Reshaping a nanobody interface against a Pseudomonas transcriptional regulator

The target is a transcriptional regulator from Pseudomonas, or possibly one domain of it: MSMAMTSQQQVEYLIGQVNALVGQIKLAKNSKGELGRIQAAEQLGHLRGYLTSLEHGGLILQQDGGRLHAALDRYAHFLKGHA

The starting binder is a nanobody (VHH): QVQLVESGGGLVQAGGSLRLSCAASGRINSRYVMGWFRQAPGKERDIVAAILLGDGKTYYADSVKGRFTISRDNAKNTVYLQMNSLKPEDTAVYYCNAENPQADSEEERLSWGQGTQVTVSS

The predicted pose of the binder on its target:
């Protein structure tokens, strides 16, 4: 078993982390807590960086990258209270 | 697009248990975040629990931790909420929710059921 993740595994990891972010955002709204919102915003930033790295490395299909950017942008707007 | 139907609500004594079901009529796959929300009259709709269908990770509101369990049955395309040690404060309409963060359209992204009433008497 390889110790390093394949490109497909990295893409699947990112998809999973976007879904985890959605769960975190749902909880942050319910708790009304500023800490939860800050933690979700920090995670969102990390995931944007992860996605950018995959794109620069040519490790993600252009269509998949586009959908993930759109998702991250949408949930960034939700964190700002636009939802 | 996904249609959701909740069932299992009803009237129960404090300390009792109920199991809610959420049957999905459309395809639900690893990209979905499923959840239960509740709303009492005059209040905002609040998260109760969520489950990530990709890896099974679960999330719970603090007010229900240790008492409620969210789960799924892949074969039946159904998500459950087991509610134990019920309190009068749990009285609300409970809604099932399905979200696909990477959906191309808003209709595919977010779906809500019509809700099922849970009433907990003293």
């Amino acid at each position: 078993m390889s110790m390093a993740m394949t490109s497909q595994q990295q893409v699947e990891y990112l998809i999973g982390q976007v879904n985890a972010l959605v769960g975190q955002i749902k909880l942050a709204k319910n708790s009304k807590g500023e800490l939860g919102r800050i933690q979700a915003a920090e995670q969102l930033g990390h995931l944007r960086g992860y996605l950018t790295s995959l794109e620069h490395g040519g490790l993600i299909l252009q269509q998949d990258g586009g959908r993930l950017h759109a998702a991250l942008d949408r949930y960034a707007h939700f964190l700002k209270g636009h939802a | 697009q996904v249609q959701l139907v909740e069932s299992g609500g009803g009237l129960v004594q404090a300390g009792g248990s109920l199991r809610l079901s959420c049957a999905a009529s459309g395809r639900i796959n690893s990209r979905y975040v499923m959840g239960w929300f509740r709303q009492a009259p005059g209040k905002e709709r609040d998260i109760v629990a969520a489950i990530l269908l990709g890896d099974g990770k679960t999330y719970y509101a603090d007010s229900v931790k240790g008492r409620f369990t969210i789960s799924r049955d892949n074969a039946k395309n159904t998500v459950y909420l087991q509610m134990n040690s019920l309190k009068p404060e749990d009285t609300a309409v409970y809604y099932c929710n399905a979200e696909n963060p990477q959906a191309d359209s808003e209709e595919e992204r977010l779906s809500w059921g019509q809700g099922t009433q849970v009433t907990v008497s003293s």

Residues are numbered sequentially along each chain, not by an antibody scheme. All structures, and all reported gains, losses and ties, are estimated by computation rather than measured.

The site is helical. One stretch of the target, from Glu12 to Asn30, meets all three binder CDR loops and some framework. Another, from Arg67 to Tyr75, meets CDR3. Small residues such as Ala20 and Gly23 lie alongside hydrophobic ones and the positively charged Lys26, Arg67 and Arg74. Each trial mutates the incumbent, the best design so far, and is compared with it. Mutated positions always belong to the binder.

Trial 1. Val33Ile/Tyr59Trp/Asp104Asn is computed to be unfavorable. In CDR1, Ile33 keeps valine's contacts with target Asn19 and Val22. In CDR2, Trp59 gives up tyrosine's hydrogen bond to the backbone of target Ala20 and its contact with Leu27. In CDR3, neutral Asn104 cannot maintain aspartate's salt bridge to target Arg67. Either loss could contribute, and the starting design stays.

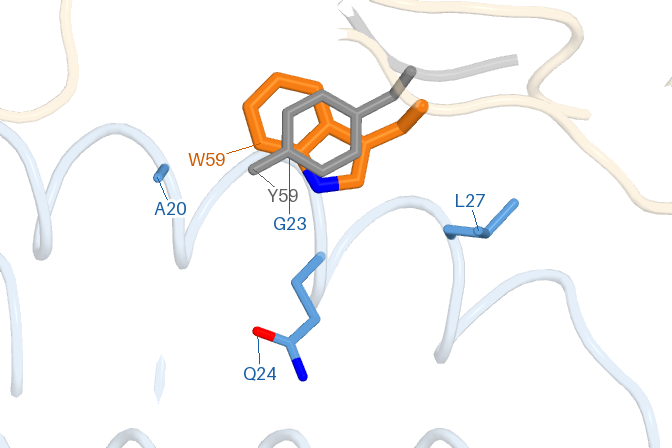
Tyr59Trp beside target Ala20, Gly23, Gln24 and Leu27, with the old side chain gray, the new one orange and target residues blue. Here and below, any dashes link polar atoms that lie close in one sampled model; the text goes by what most predictions agree on, which may be fewer bonds.

Trial 2. With Val33Ile/Tyr59Phe, the modelled interface improves. Ile33 again touches target Asn19 and Val22. Phe59 has no hydroxyl for the hydrogen bond, but lies against target Ala20, Gly23 and Leu27, a patch that plausibly suits a nonpolar side chain. The two mutations share the credit and enter the incumbent together.

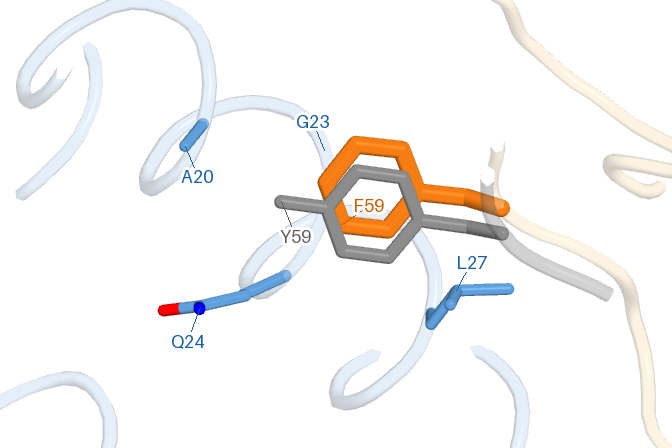
Tyr59Phe with target Ala20, Gly23, Gln24 and Leu27.

Trial 3. Phe59Tyr/Arg109Lys is predicted to bind far more weakly, with no reliable placement on the target. The starting design accommodated Tyr59, so suspicion falls on CDR3 position 109. In the incumbent, Arg109 rests against target Arg74 despite their like charges and hydrogen-bonds to Tyr75. Lysine keeps the charge but lacks the flat guanidinium group that may permit this arrangement.

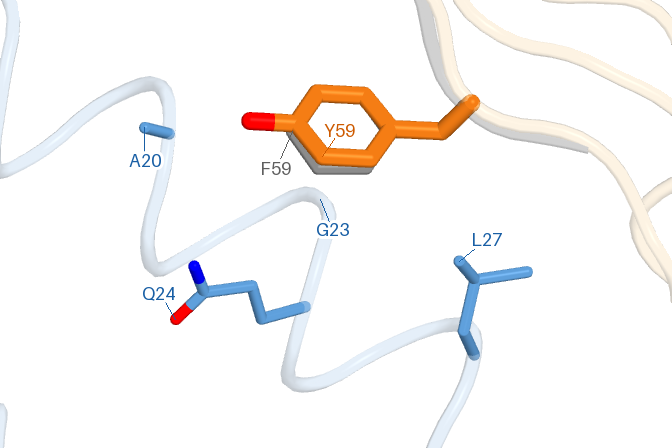
Phe59Tyr, laid onto the incumbent's pose, near target Ala20, Gly23, Gln24 and Leu27.

Trial 4. Ile33Ser/Asp104Thr is computed to be strongly unfavorable, and the binding geometry becomes uncertain. Serine offers little to replace isoleucine's packing against target Asn19 and Val22, while threonine has no charge to pair with Arg67. Either change might be responsible.

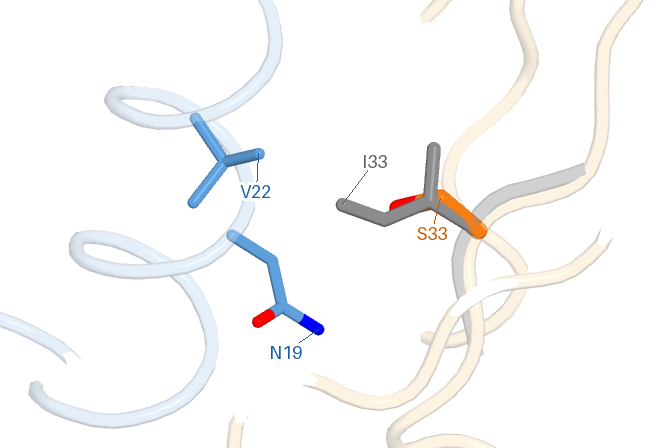
Ile33Ser, superimposed on the incumbent's pose, beside target Asn19 and Val22.

Trial 5. Tyr32Phe/Asp55Asn/Phe59Leu is expected to be a stronger binder. Position 32 in CDR1 only grazes target Asn19, before and after. Asn55 in CDR2 brushes target Gly16, where aspartate had no steady partner. Leu59 retains only Gly23 of the ring's contacts, while binder Lys57 now reaches target Ala20. These contacts do not clearly explain the gain, but all three mutations are carried forward.

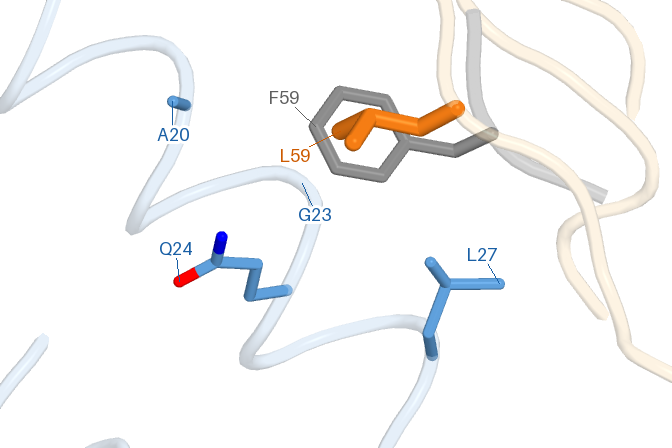
Phe59Leu against target Ala20, Gly23, Gln24 and Leu27.

Trial 6. Ile33Leu alone is predicted to weaken binding greatly, leaving no trustworthy pose. Leucine matches isoleucine in size and hydrophobicity, but branches one carbon farther from the backbone. Since valine also fits here, the space beside target Asn19 and Val22 appears to prefer a beta-branched side chain.

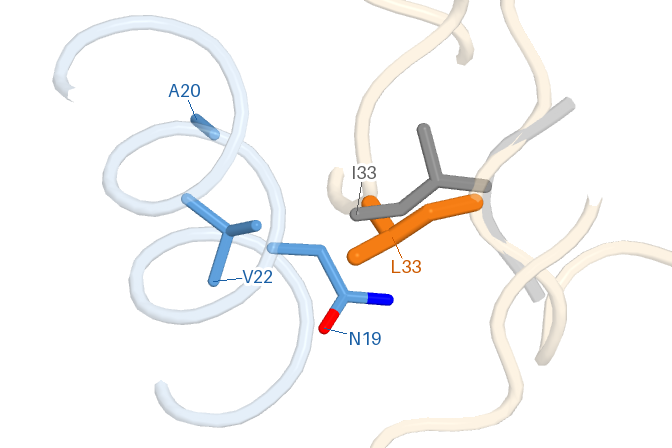
Ile33Leu, overlaid on the incumbent's pose, with target Asn19, Ala20 and Val22.

Trial 7. Under Ile33Tyr/Gln102Val/Asp104Trp, the modelled interface deteriorates sharply. Tyr33 leaves target Asn19 and Val22 for Gly23. In CDR3, Val102 adds target Ile15 and Val18 to glutamine's contact with Leu68. Trp104 spreads over target Asp64, Arg67 and Leu68 and gains a backbone hydrogen bond to Arg67, but the salt bridge is gone. The added hydrophobic contact apparently cannot repay these losses.

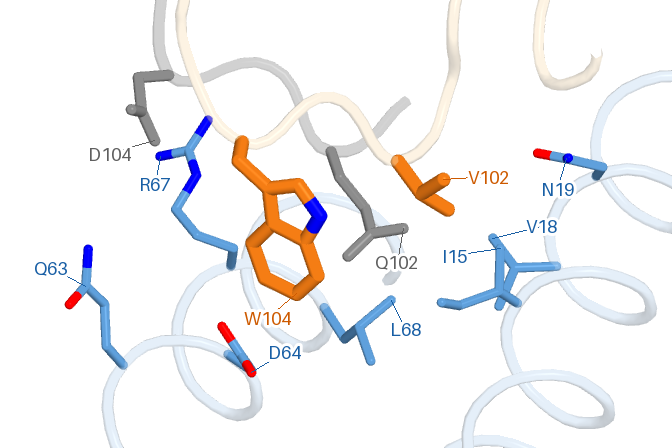
Gln102Val/Asp104Trp among target Ile15, Val18, Asp64, Arg67 and Leu68.

Trial 8. Leu52Tyr/Pro101Thr/Gln102Asp is expected to be a much weaker binder, and its position cannot be modelled with confidence. In the incumbent, CDR2 Leu52 touches target Asn19 and Ala20, where a ring may be too bulky. CDR3 Pro101 nestles against target Asn19, Val22 and Tyr75, with a backbone hydrogen bond to Arg74. Threonine may loosen that loop, while Asp102 could bring charge near hydrophobic target Leu68.

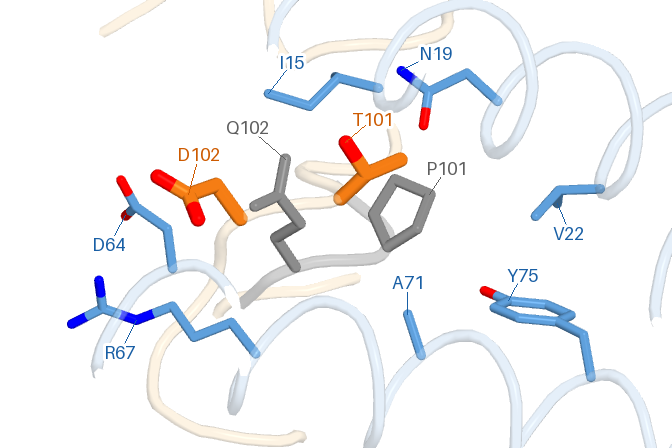
Pro101Thr/Gln102Asp, placed on the incumbent's pose, near target Ile15, Asn19, Val22, Arg67 and Tyr75.

Trial 9. Gln102Ile by itself is computed to be unfavorable. Isoleucine keeps target Leu68 and adds Ile15, a seemingly good hydrophobic match. Elsewhere, however, binder Asp46 loses target Asn30 and binder Lys57 loses target Ala20. The local gain may come at the cost of shifting the whole nanobody.

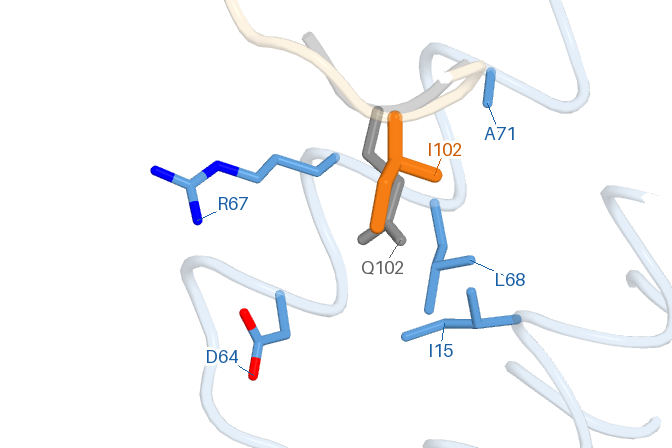
Gln102Ile beside target Ile15, Arg67, Leu68 and Ala71.

Trial 10. Pro101Ser/Gln102Asn/Arg109Tyr is predicted to bind much more weakly, without a dependable model of the complex. Serine lacks the proline ring that sat against target Val22 and Tyr75, asparagine has less reach toward Leu68, and tyrosine replaces the arginine bonded to Tyr75. Their separate costs are unknown.

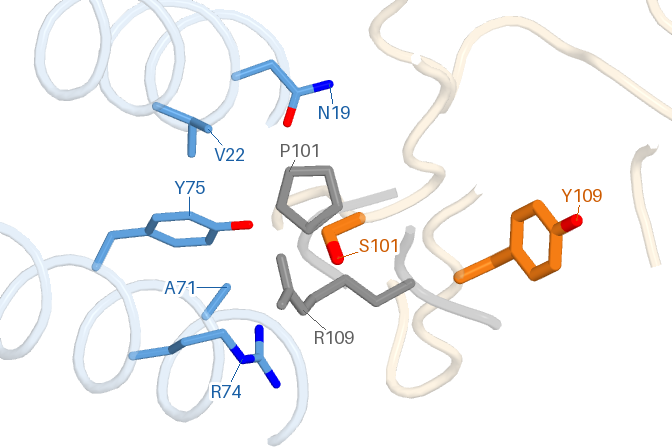
Pro101Ser/Arg109Tyr, laid onto the incumbent's pose, with target Asn19, Val22, Arg74 and Tyr75.

Trial 11. Phe32Ser/Pro101Glu/Gln102Asp is computed to be highly unfavorable, and no convincing pose emerges. Phe32 had little target contact to lose, though it may support its own loop. The two new acids might seem suited to target Arg67 and Arg74, but they replace residues lying against Val22, Tyr75 and Leu68, where burying charge would probably be costly.

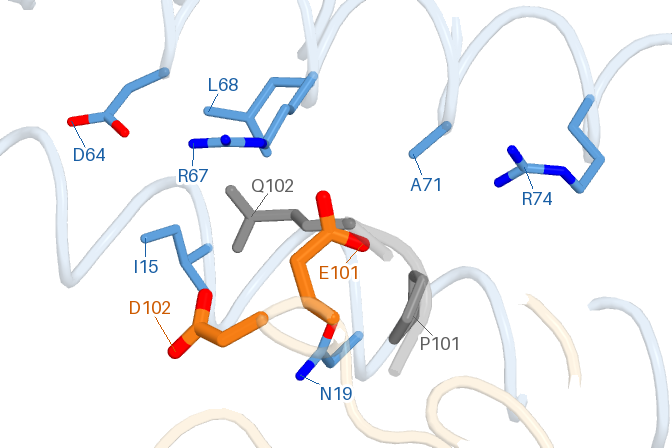
Pro101Glu/Gln102Asp, overlaid on the incumbent's pose, near target Ile15, Asn19, Arg67, Leu68 and Arg74.

Trial 12. The modelled interface deteriorates markedly with Asn55Ser/Leu59Gly/Asp104Glu. Ser55 loses the faint contact with target Gly16. Gly59, having no side chain, leaves target Gly23 uncovered and only skims Leu27. Glu104 touches target Arg67 but forms no salt bridge here. Lost packing and lost charge pairing are both plausible causes.

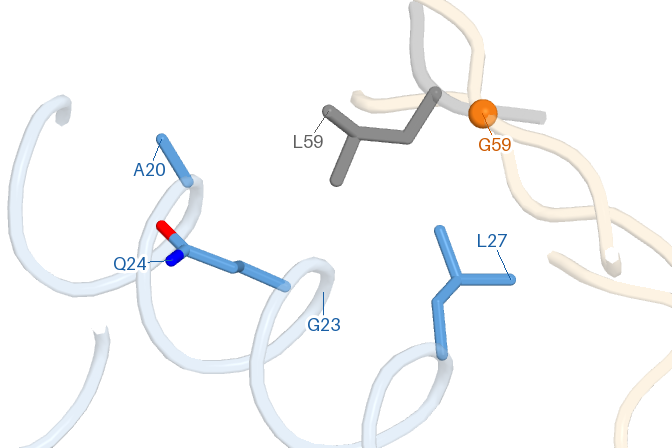
Leu59Gly facing target Ala20, Gly23, Gln24 and Leu27.

Trial 13. Glu99Leu is expected to give a far weaker binder, one that cannot be docked with confidence. In the incumbent, this CDR3 glutamate forms a salt bridge with target Lys26 and a hydrogen bond with Tyr75. Leucine can make neither, so this single mutation suggests that the carboxylate anchors the loop.

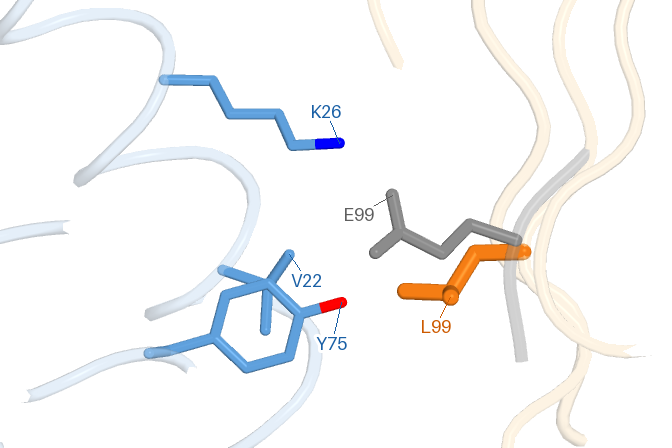
Glu99Leu, superimposed on the incumbent's pose, with target Val22, Lys26 and Tyr75.

Trial 14. For Pro101Lys/Gln102Asn/Glu106Asp, predicted binding is far weaker and the pose is in doubt. Glu106 in CDR3 hardly met target Arg74, so shortening it probably matters least. Lysine replaces the compact proline with a flexible positive chain near that same arginine, and Asn102 may fall short of target Leu68.

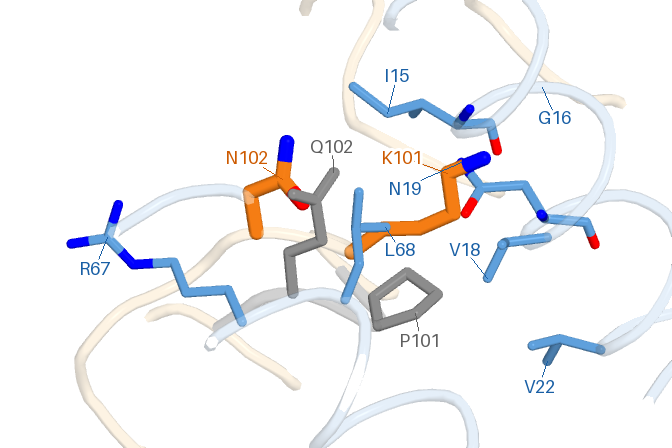
Pro101Lys/Gln102Asn, placed on the incumbent's pose, among target Ile15, Asn19, Val22, Arg67 and Leu68.

Trial 15. Arg31Phe/Glu106Gln is computed to be very unfavorable, with no well-defined binding mode. CDR1 Arg31 touches target Ile15 and hydrogen-bonds to Asn19 through its backbone, which phenylalanine could in principle also do. Gln106 removes a negative charge near target Arg74. The contacts leave so large a drop unexplained.

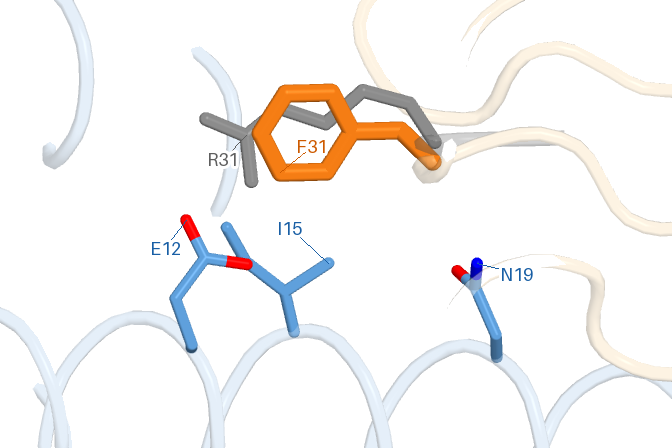
Arg31Phe, laid onto the incumbent's pose, beside target Glu12, Ile15 and Asn19.

Trial 16. Arg31Tyr/Pro101Ala is predicted to bind far more weakly, again without a credible pose. An aromatic ring replaces the flexible arginine beside target Ile15, and alanine offers less surface to target Val22 and Tyr75 and less backbone restraint than proline. Either could account for the result.

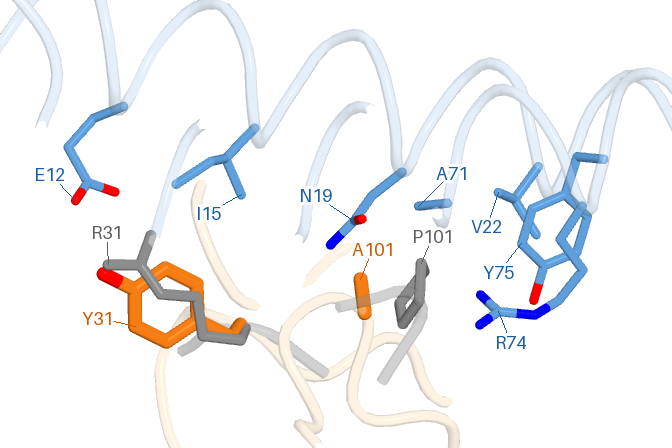
Pro101Ala/Arg31Tyr, overlaid on the incumbent's pose, with target Glu12, Ile15, Asn19, Val22, Arg74 and Tyr75.

Trial 17. Leu52Val is predicted to bind more tightly and becomes the incumbent. The shorter valine still contacts target Asn19 and Ala20. Binder Leu59 gains target Gln24 and binder Gln102 gains target Arg67, although Ile33 slips off Val22. Trimming this side chain may let the nanobody settle more comfortably against the helix.

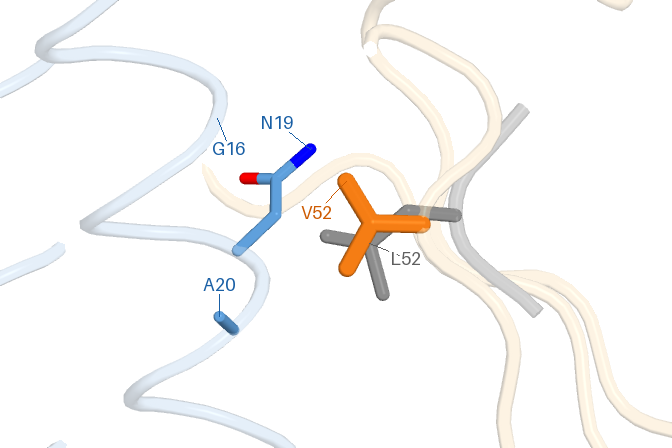
Leu52Val with target Gly16, Asn19 and Ala20.

Trial 18. Leu59Phe/Gln102Leu/Asp104Glu is computed to be roughly neutral. Phe59 adds target Leu27 to its contacts with Ala20, Gly23 and Gln24. Leu102 keeps target Ile15 and Leu68 but loses Arg67, with which Glu104 this time forms a salt bridge. Binder Ile33 also regains target Val22. The extra contacts bring no net advantage, so the incumbent stands.

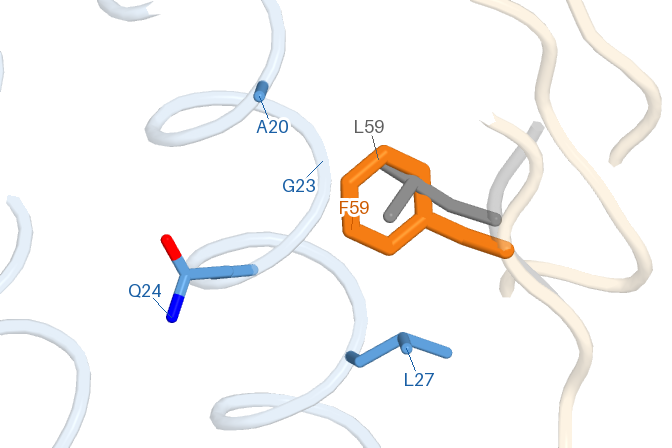
Leu59Phe against target Ala20, Gly23, Gln24 and Leu27.

The best design overall comes from trial 17 and carries Tyr32Phe/Val33Ile/Leu52Val/Asp55Asn/Tyr59Leu. Its interface is modelled with confidence, and it is predicted to bind far more tightly than the start.

Its sequence is: QVQLVESGGGLVQAGGSLRLSCAASGRINSRFIMGWFRQAPGKERDIVAAIVLGNGKTLYADSVKGRFTISRDNAKNTVYLQMNSLKPEDTAVYYCNAENPQADSEEERLSWGQGTQVTVSS

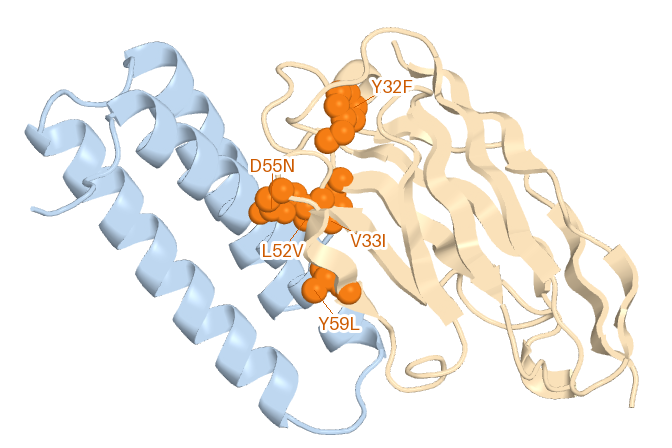
The final complex, with the target pale blue, the binder pale orange and side chains that differ from the start as orange spheres.

The predictions favor compact nonpolar side chains against the target's Asn19 to Leu27 stretch: beta-branched isoleucine at binder position 33, valine at 52, and leucine or phenylalanine at 59. Binder framework residues Phe37 and Ile47 extend this packing to target Lys26.

In CDR3, they favor keeping Glu99 for target Lys26 and Tyr75, an acid at 104 that pairs with Arg67, and glutamine at 102 beside Leu68. Binder Pro101, Arg109 and Arg31 also seem worth keeping, since every variant replacing them fared much worse, though always alongside other mutations.

The clearest changes to avoid are leucine at 33 or 99 and isoleucine at 102, each computed to be unfavorable on its own. Combined mutations also caution against aromatic rings at 33 or 52, glycine at 59, and charges at 101 or 102. In these models, side-chain shape and intact salt bridges appear to matter more than added contact.